# Mutating a minibinder against a DUF503 domain-containing protein

The target is a DUF503 domain-containing protein from Poribacteria bacterium.

Target sequence: MRIGICTLYLTISDSQSLKEKRQVLKSLKDQIRNKFNVSIAEVEGQNHRRQAKLGIACIDNDTQNANRVLSKVVSFVEQFRLAEMVNYEIEII

Starting binder sequence: SEEIEELKEAIEALKNFLRRVLRNAVENGVSGEKARELLRKIKEGGDLDEIIEEVRPYIDEDDYEDLRRIKRLIDRAEERVRELEEEEEEEEEQ

Structure prediction before any mutation:
């Protein structure tokens, strides 16, 4: 049993308000949750209209599969047009 | 054993992750003395199930479901620790 934790550092460049940012993040979270077997939540950035930090957690049978799943999530976010990923971190425990 | 210790370390990382999510939810959705109370409970390592339920009236259903999904991951990992510990005790008795 291995636990993967991924942190995504995002900007939402077209957001004019905290409400617009939350709508973009909700859409992204819903799409990730529907496509991957992971848990996802916002962990920081609540007071900034254009910045967000998302945390992703999963459990998998081995390190390679956990890393593969999280790497696919990162690739999906790179293609998501309403937000720009400026950095990410993956840790498998 | 090394496997048990590694999994316990992972559980603490998951708990810290959930505490970060809870803190963010409180900071975004709760105000005044209630917010200060909840932040103190999170900092002091209070019961995560209780804190999630105390935050629930102040957050939307999607945020609440996110908190519960993370807590279920923690619960699954803790159950696995208990299973491994039971297996080691049985092996030592043989």
């Amino acid at each position: 049993m291995r636990i993967g934790i991924c942190t995504l550092y995002l900007t939402i460049s077209d957001s004019q308000s905290l409400k617009e940012k939350r709508q973009v993040l909700k859409s992204l979270k819903d799409q990730i949750r529907n496509k991957f077997n992971v848990s996802i939540a916002e962990v920081e950035g609540q007071n900034h209209r254009r910045q967000a930090k998302l945390g992703i957690a999963c459990i998998d049978n081995d390190t390679q599969n956990a890393n593969r799943v999280l790497s696919k999530v990162v690739s999906f976010v790179e293609q998501f047009r309403l937000a720009e990923m400026v950095n990410y971190e993956i840790e498998i425990i | 054993s090394e496997e048990i210790e590694e999994l316990k370390e992972a559980i603490e990382a998951l708990k810290n992750f959930l505490r970060r999510v809870l803190r963010n939810a409180v900071e975004n959705g709760v105000s005044g003395e209630k917010a200060r109370e909840l932040l103190r409970k999170i900092k002091e390592g209070g019961d995560l199930d209780e804190i999630i339920e105390e935050v629930r009236p102040y957050i939307d259903e999607d945020d609440y479901e996110d908190l519960r999904r993370i807590k279920r991951l923690i619960d699954r990992a803790e159950e696995r620790v208990r299973e491994l510990e039971e297996e080691e005790e049985e092996e030592e008795e043989q």

Every structure described here, and every gain, loss or absence of change, is computed rather than measured.

## Trial 1: E6T/D66N

Binder E6, in helix 1, forms a salt bridge with target R2, while binder D66, in helix 4, forms one with target R33. E6T/D66N is predicted to be strongly deleterious. No reliable bound arrangement emerges. Removing negative charge opposite these arginines may be the cause, but the mutations' effects cannot be separated.

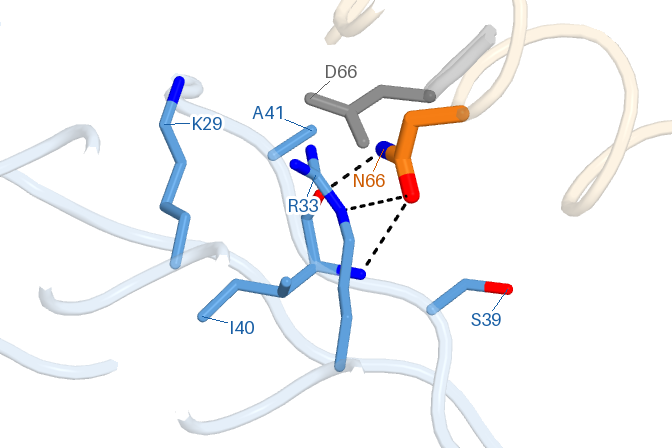
D66N near target K29, R33 and A41, with the old side chain gray, the new one orange and target residues blue. Throughout, dashed lines are the polar contacts of just the one model drawn; only those that persist from model to model count as bonds in the text.

## Trial 2: A10G

In binder helix 1, A10 rests against target I3 and I93. The prediction for A10G is beneficial, and this design becomes the incumbent. Glycine only grazes those isoleucines. Since it also tends to destabilize helices, the gain has no obvious explanation, though losing the methyl group might ease crowding.

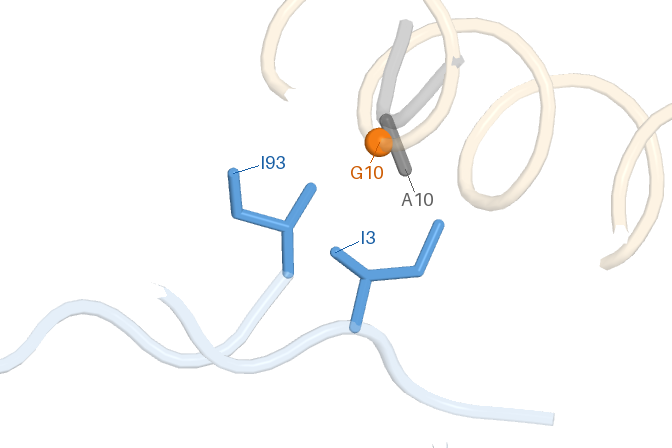
A10G beside target I3 and I93.

## Trial 3: F17M/D66I

Binder F17, in helix 1, covers target strand residues V43, G55, I56 and A57. In the incumbent, binder D66 pairs with target K29 and R33 and contacts A41. Together, F17M/D66I is predicted to be strongly deleterious, and the binder's placement becomes uncertain. Isoleucine cannot form the aspartate's salt bridges, although the methionine may also contribute.

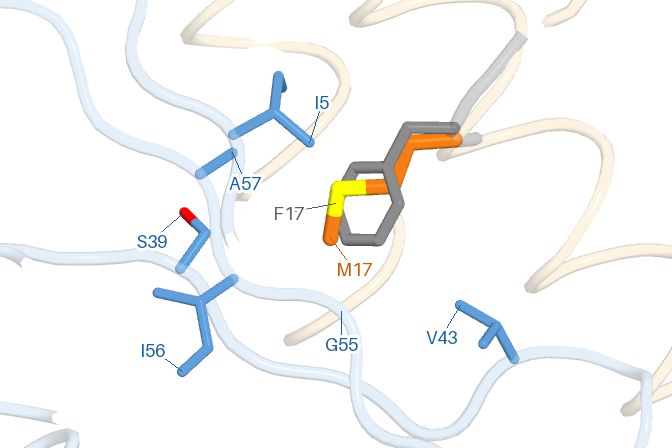
F17M with target V43, G55, I56 and A57.

## Trial 4: L73K

From helix 4, binder L73 lies against target A57 and I59. L73K is predicted to be deleterious. Lysine retains I59 but loses A57, and contacts shift elsewhere, breaking the salt bridge between binder D63 and target K29. A charged group is probably a poor match for this nonpolar patch.

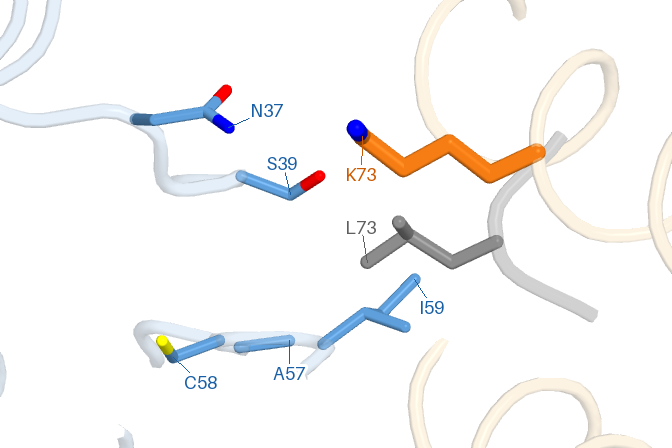
L73K near target A57, C58 and I59.

## Trial 5: E3Y/E6R

Near the start of helix 1, binder E3 has only marginal contact with target M1, and binder E6 pairs with target R2. E3Y/E6R is predicted to be beneficial and joins A10G in the incumbent. Y3 hydrogen-bonds to the backbone of target M1, while R6 lies along target R2 and I93. These contacts may outweigh repulsion between the arginines, but neither mutation can be credited alone.

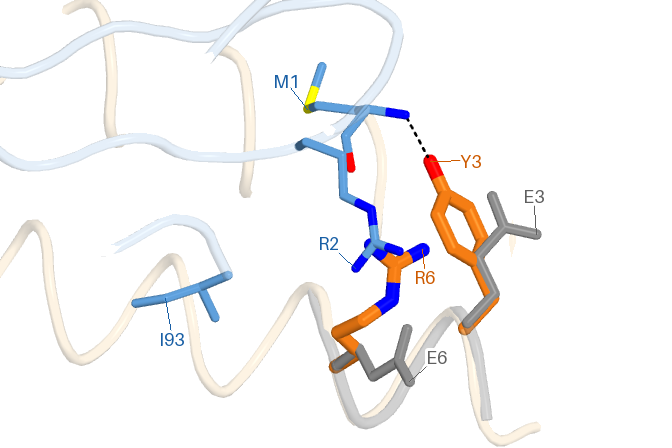
E3Y/E6R with target M1, R2 and I93.

## Trial 6: L73F

Binder L73 still contacts target A57 and I59. For L73F, the predicted effect is neutral, so leucine stays. The ring keeps those contacts and reaches target C58, while binder R20 and D66 lose their salt bridges to target E44 and K29, respectively. The patch seems to accept a larger hydrophobic group without rewarding it.

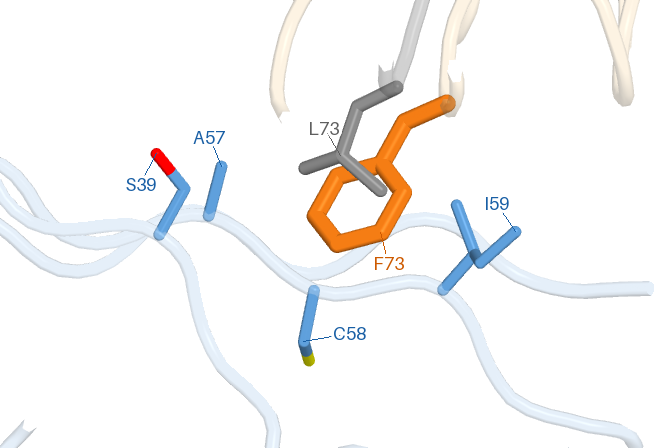
L73F beside target A57, C58 and I59.

## Trial 7: I11F/N28Y

In helix 1, binder I11 brushes target I3, and binder N28 hydrogen-bonds to target Q46. A strongly deleterious effect is predicted for I11F/N28Y. F11 gains no firmer hold on I3, and Y28 leaves Q46 for target R22. Binder L14 also loses target I5, suggesting that one or both rings disturb the seating of the helix.

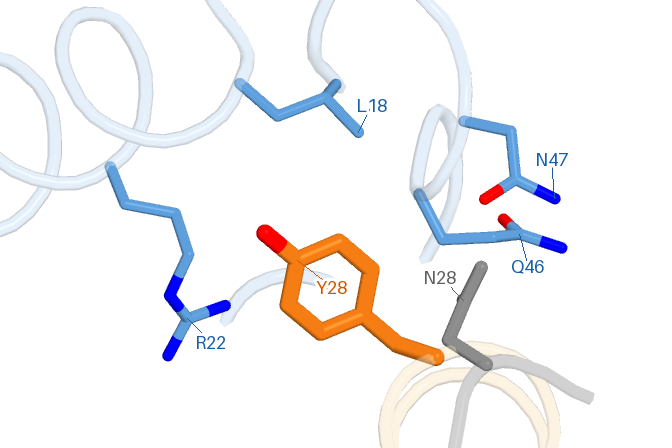
N28Y with target R22 and Q46.

## Trial 8: I70K

Binder I70, in helix 4, makes only light contact with target S39 and A41. I70K is predicted to be strongly deleterious. The model finds no dependable way to place the binder. Such light contacts do not explain so large a loss; lysine may bring an unpaired charge into the interface or disrupt the binder's own core.

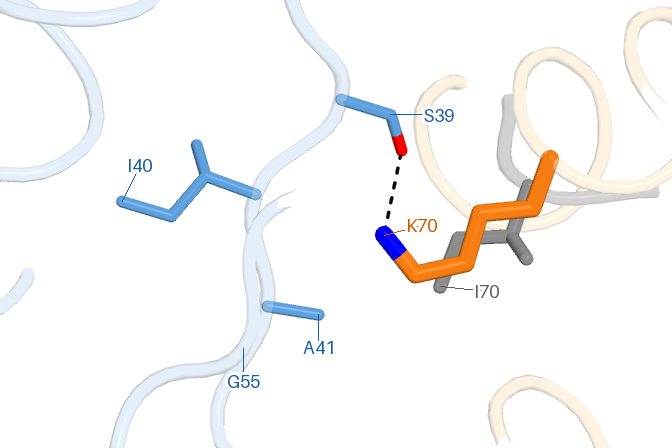
I70K near target S39, I40 and A41.

## Trial 9: R6W

Binder R6 runs alongside target R2 and I93. Predictions make R6W strongly deleterious. Tryptophan scarcely engages either residue, and binder R20 loses its salt bridge to target E44. The rigid ring removes the like-charge pairing but probably cannot follow the surface as a flexible chain does.

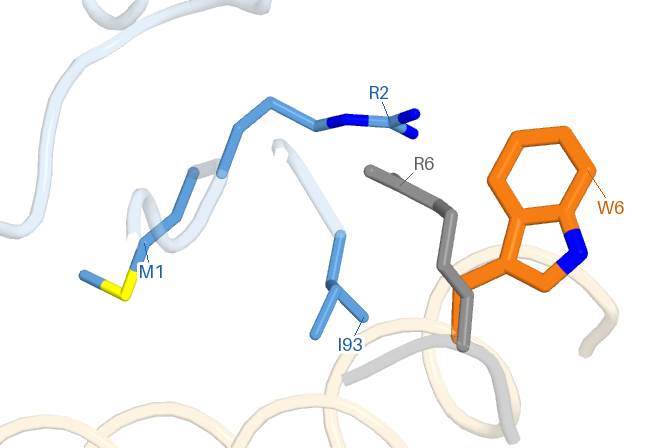
R6W with target M1, R2 and I93.

## Trial 10: L73V/R80V

Along helix 4, binder L73 contacts target A57 and I59, and binder R80 contacts target M1. The combination L73V/R80V is predicted to be strongly deleterious. V73 holds only I59, V80 has no persistent partner, and binder R6 and L14 lose contacts too. Valine's short reach and weak helix preference could matter at either position.

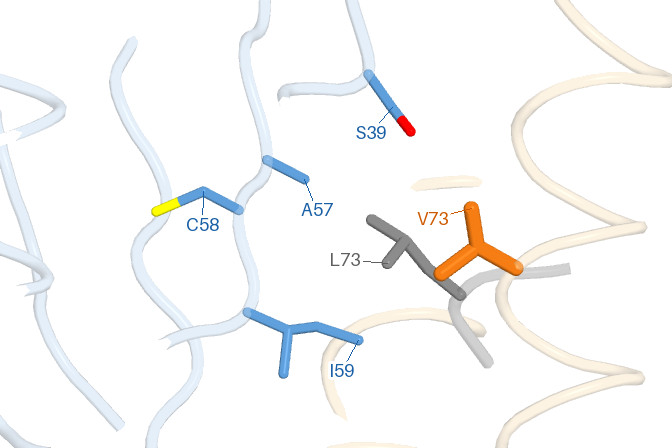
L73V near target A57, C58 and I59.

## Trial 11: F17N/L73I

Binder F17 spans target V43 and G55 through A57, while binder L73 meets target A57 and I59. F17N/L73I also carries a strongly deleterious prediction. I73 preserves leucine's contacts and adds target C58, but N17 merely skims target V43. A small polar group on this largely nonpolar surface is the likelier problem, although neither mutation is tested alone.

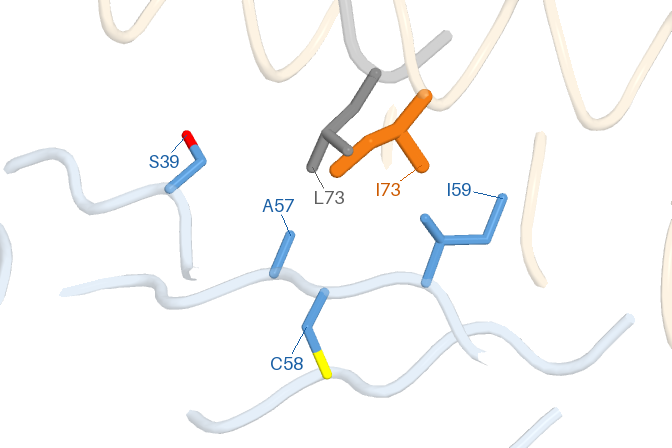
L73I beside target A57, C58 and I59.

## Trial 12: R6I/N24D

Binder R6 contacts target R2 and I93; farther along helix 1, binder N24 touches target V43, E44 and Q46. The predicted effect of R6I/N24D is deleterious. D24 keeps its neighbors and hydrogen-bonds to Q46, whereas I6 nearly loses its own. The shorter side chain at 6, or the new negative charge near target E44, could be responsible.

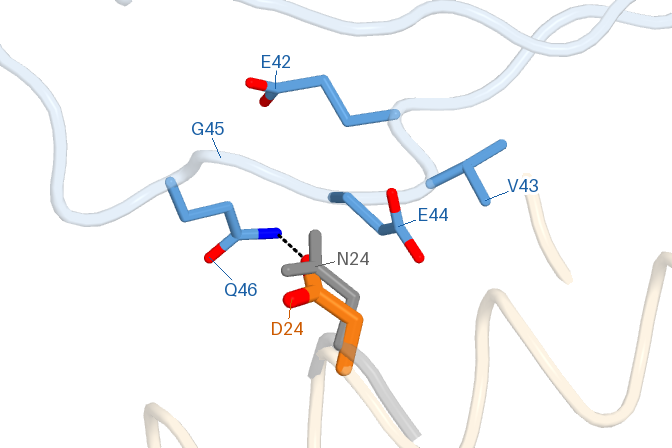
N24D with target V43, E44 and Q46.

## Trial 13: L14I

Binder L14, in helix 1, sits against target I3 and I5. L14I is predicted to be strongly deleterious. Isoleucine keeps I3 but misses I5, and binder R6 loses contact with target R2. Because the two side chains are isomers, shape is the likely issue: branching next to the backbone changes the reach and suits a helix less well.

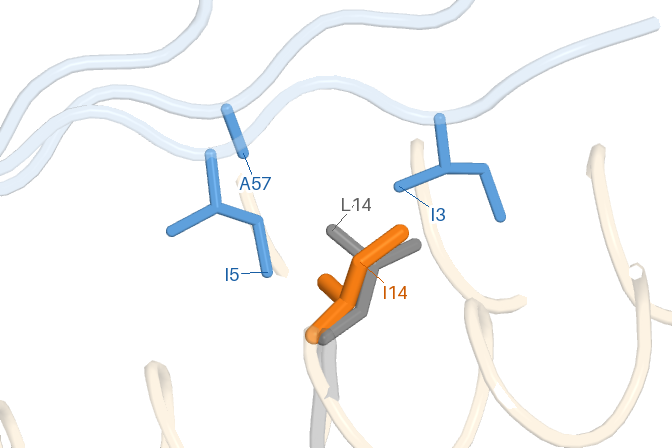
L14I near target I3, I5 and A57.

## Trial 14: F17L

The ring of binder F17 lies across target V43, G55, I56 and A57. F17L is predicted to be beneficial and is carried into the incumbent. Leucine keeps steady contact only with G55, so added contact here does not explain the gain. A compact hydrophobic group may let the helix settle more comfortably against the strands.

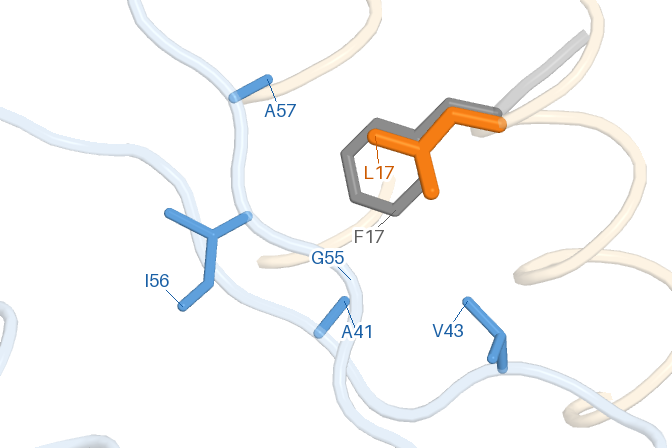
F17L with target V43, G55, I56 and A57.

## Trial 15: R6E/E9Q

Binder R6 contacts target R2 and I93, and nearby binder E9 just grazes I93. R6E/E9Q is predicted to be neutral, leaving the incumbent unchanged. E6 restores the salt bridge to R2, while Q9 remains peripheral. The regained attraction may offset the loss of arginine's packing.

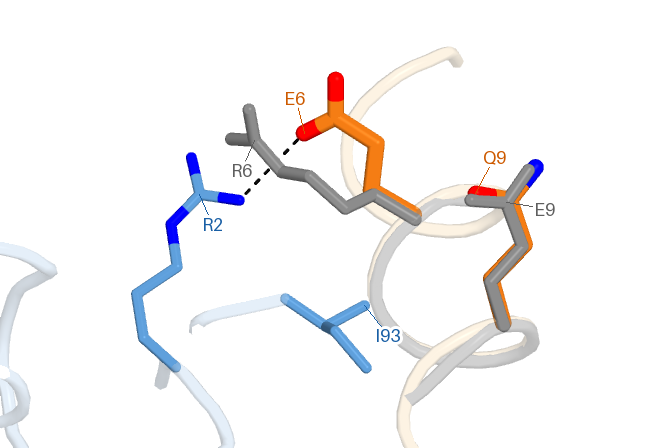
R6E/E9Q beside target R2 and I93.

## Trial 16: R6E

Binder R6 again starts against target R2 and I93. On its own, R6E is neutral in the prediction, and arginine is retained. Glutamate pairs with R2, so a long, flexible side chain of either charge appears acceptable. This hints that E3Y supplied the gain in trial 5, although the background now includes F17L.

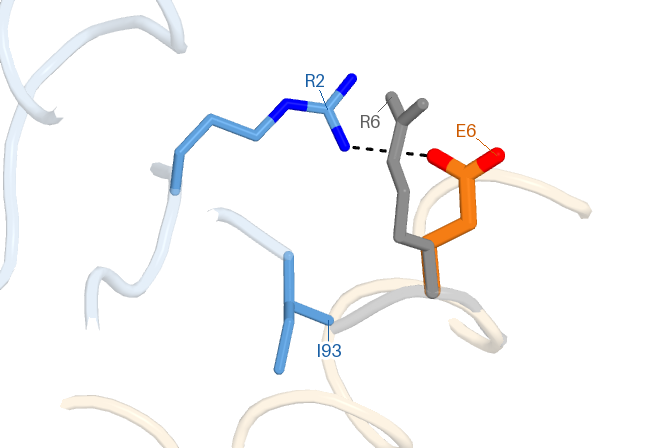
R6E with target R2 and I93.

## The final design

The best design carries E3Y/E6R/A10G/F17L. It is predicted to be far better than the starting binder, with a confidently modelled interface.

Final binder sequence: SEYIERLKEGIEALKNLLRRVLRNAVENGVSGEKARELLRKIKEGGDLDEIIEEVRPYIDEDDYEDLRRIKRLIDRAEERVRELEEEEEEEEEQ

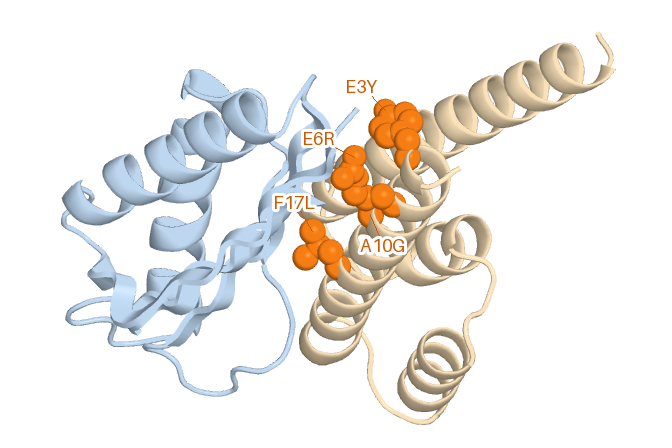
The final complex, with the target pale blue, the binder pale orange and side chains that differ from the start as orange spheres.

## What the target wants from a binder

The predictions favor well-fitted hydrophobic side chains from helices 1 and 4 against the target's strands. In the binder, that means leucine at 14 for target I3 and I5, leucine at 17 over target G55, and leucine or phenylalanine at 73 for target A57 and I59. They also favor glycine over alanine at binder position 10 and isoleucine over lysine at 70.

Polar contacts surround this center. Binder Y3 hydrogen-bonds to the backbone of target M1, and either arginine or glutamate serves at binder position 6. Binder D62 pairs with target K26, D66 with target K29 and R33, and R20 and R23 with target E44. Of these acidic and basic positions, only 66 is mutated, and never alone, so their individual importance is uncertain.

The predictions argue against lysine at binder positions 70 and 73, isoleucine at 14 and tryptophan at 6. Paired mutations suggest, less firmly, avoiding a polar residue at 17 or loss of the negative charge at 66. Throughout, fit appears to matter more than side-chain size.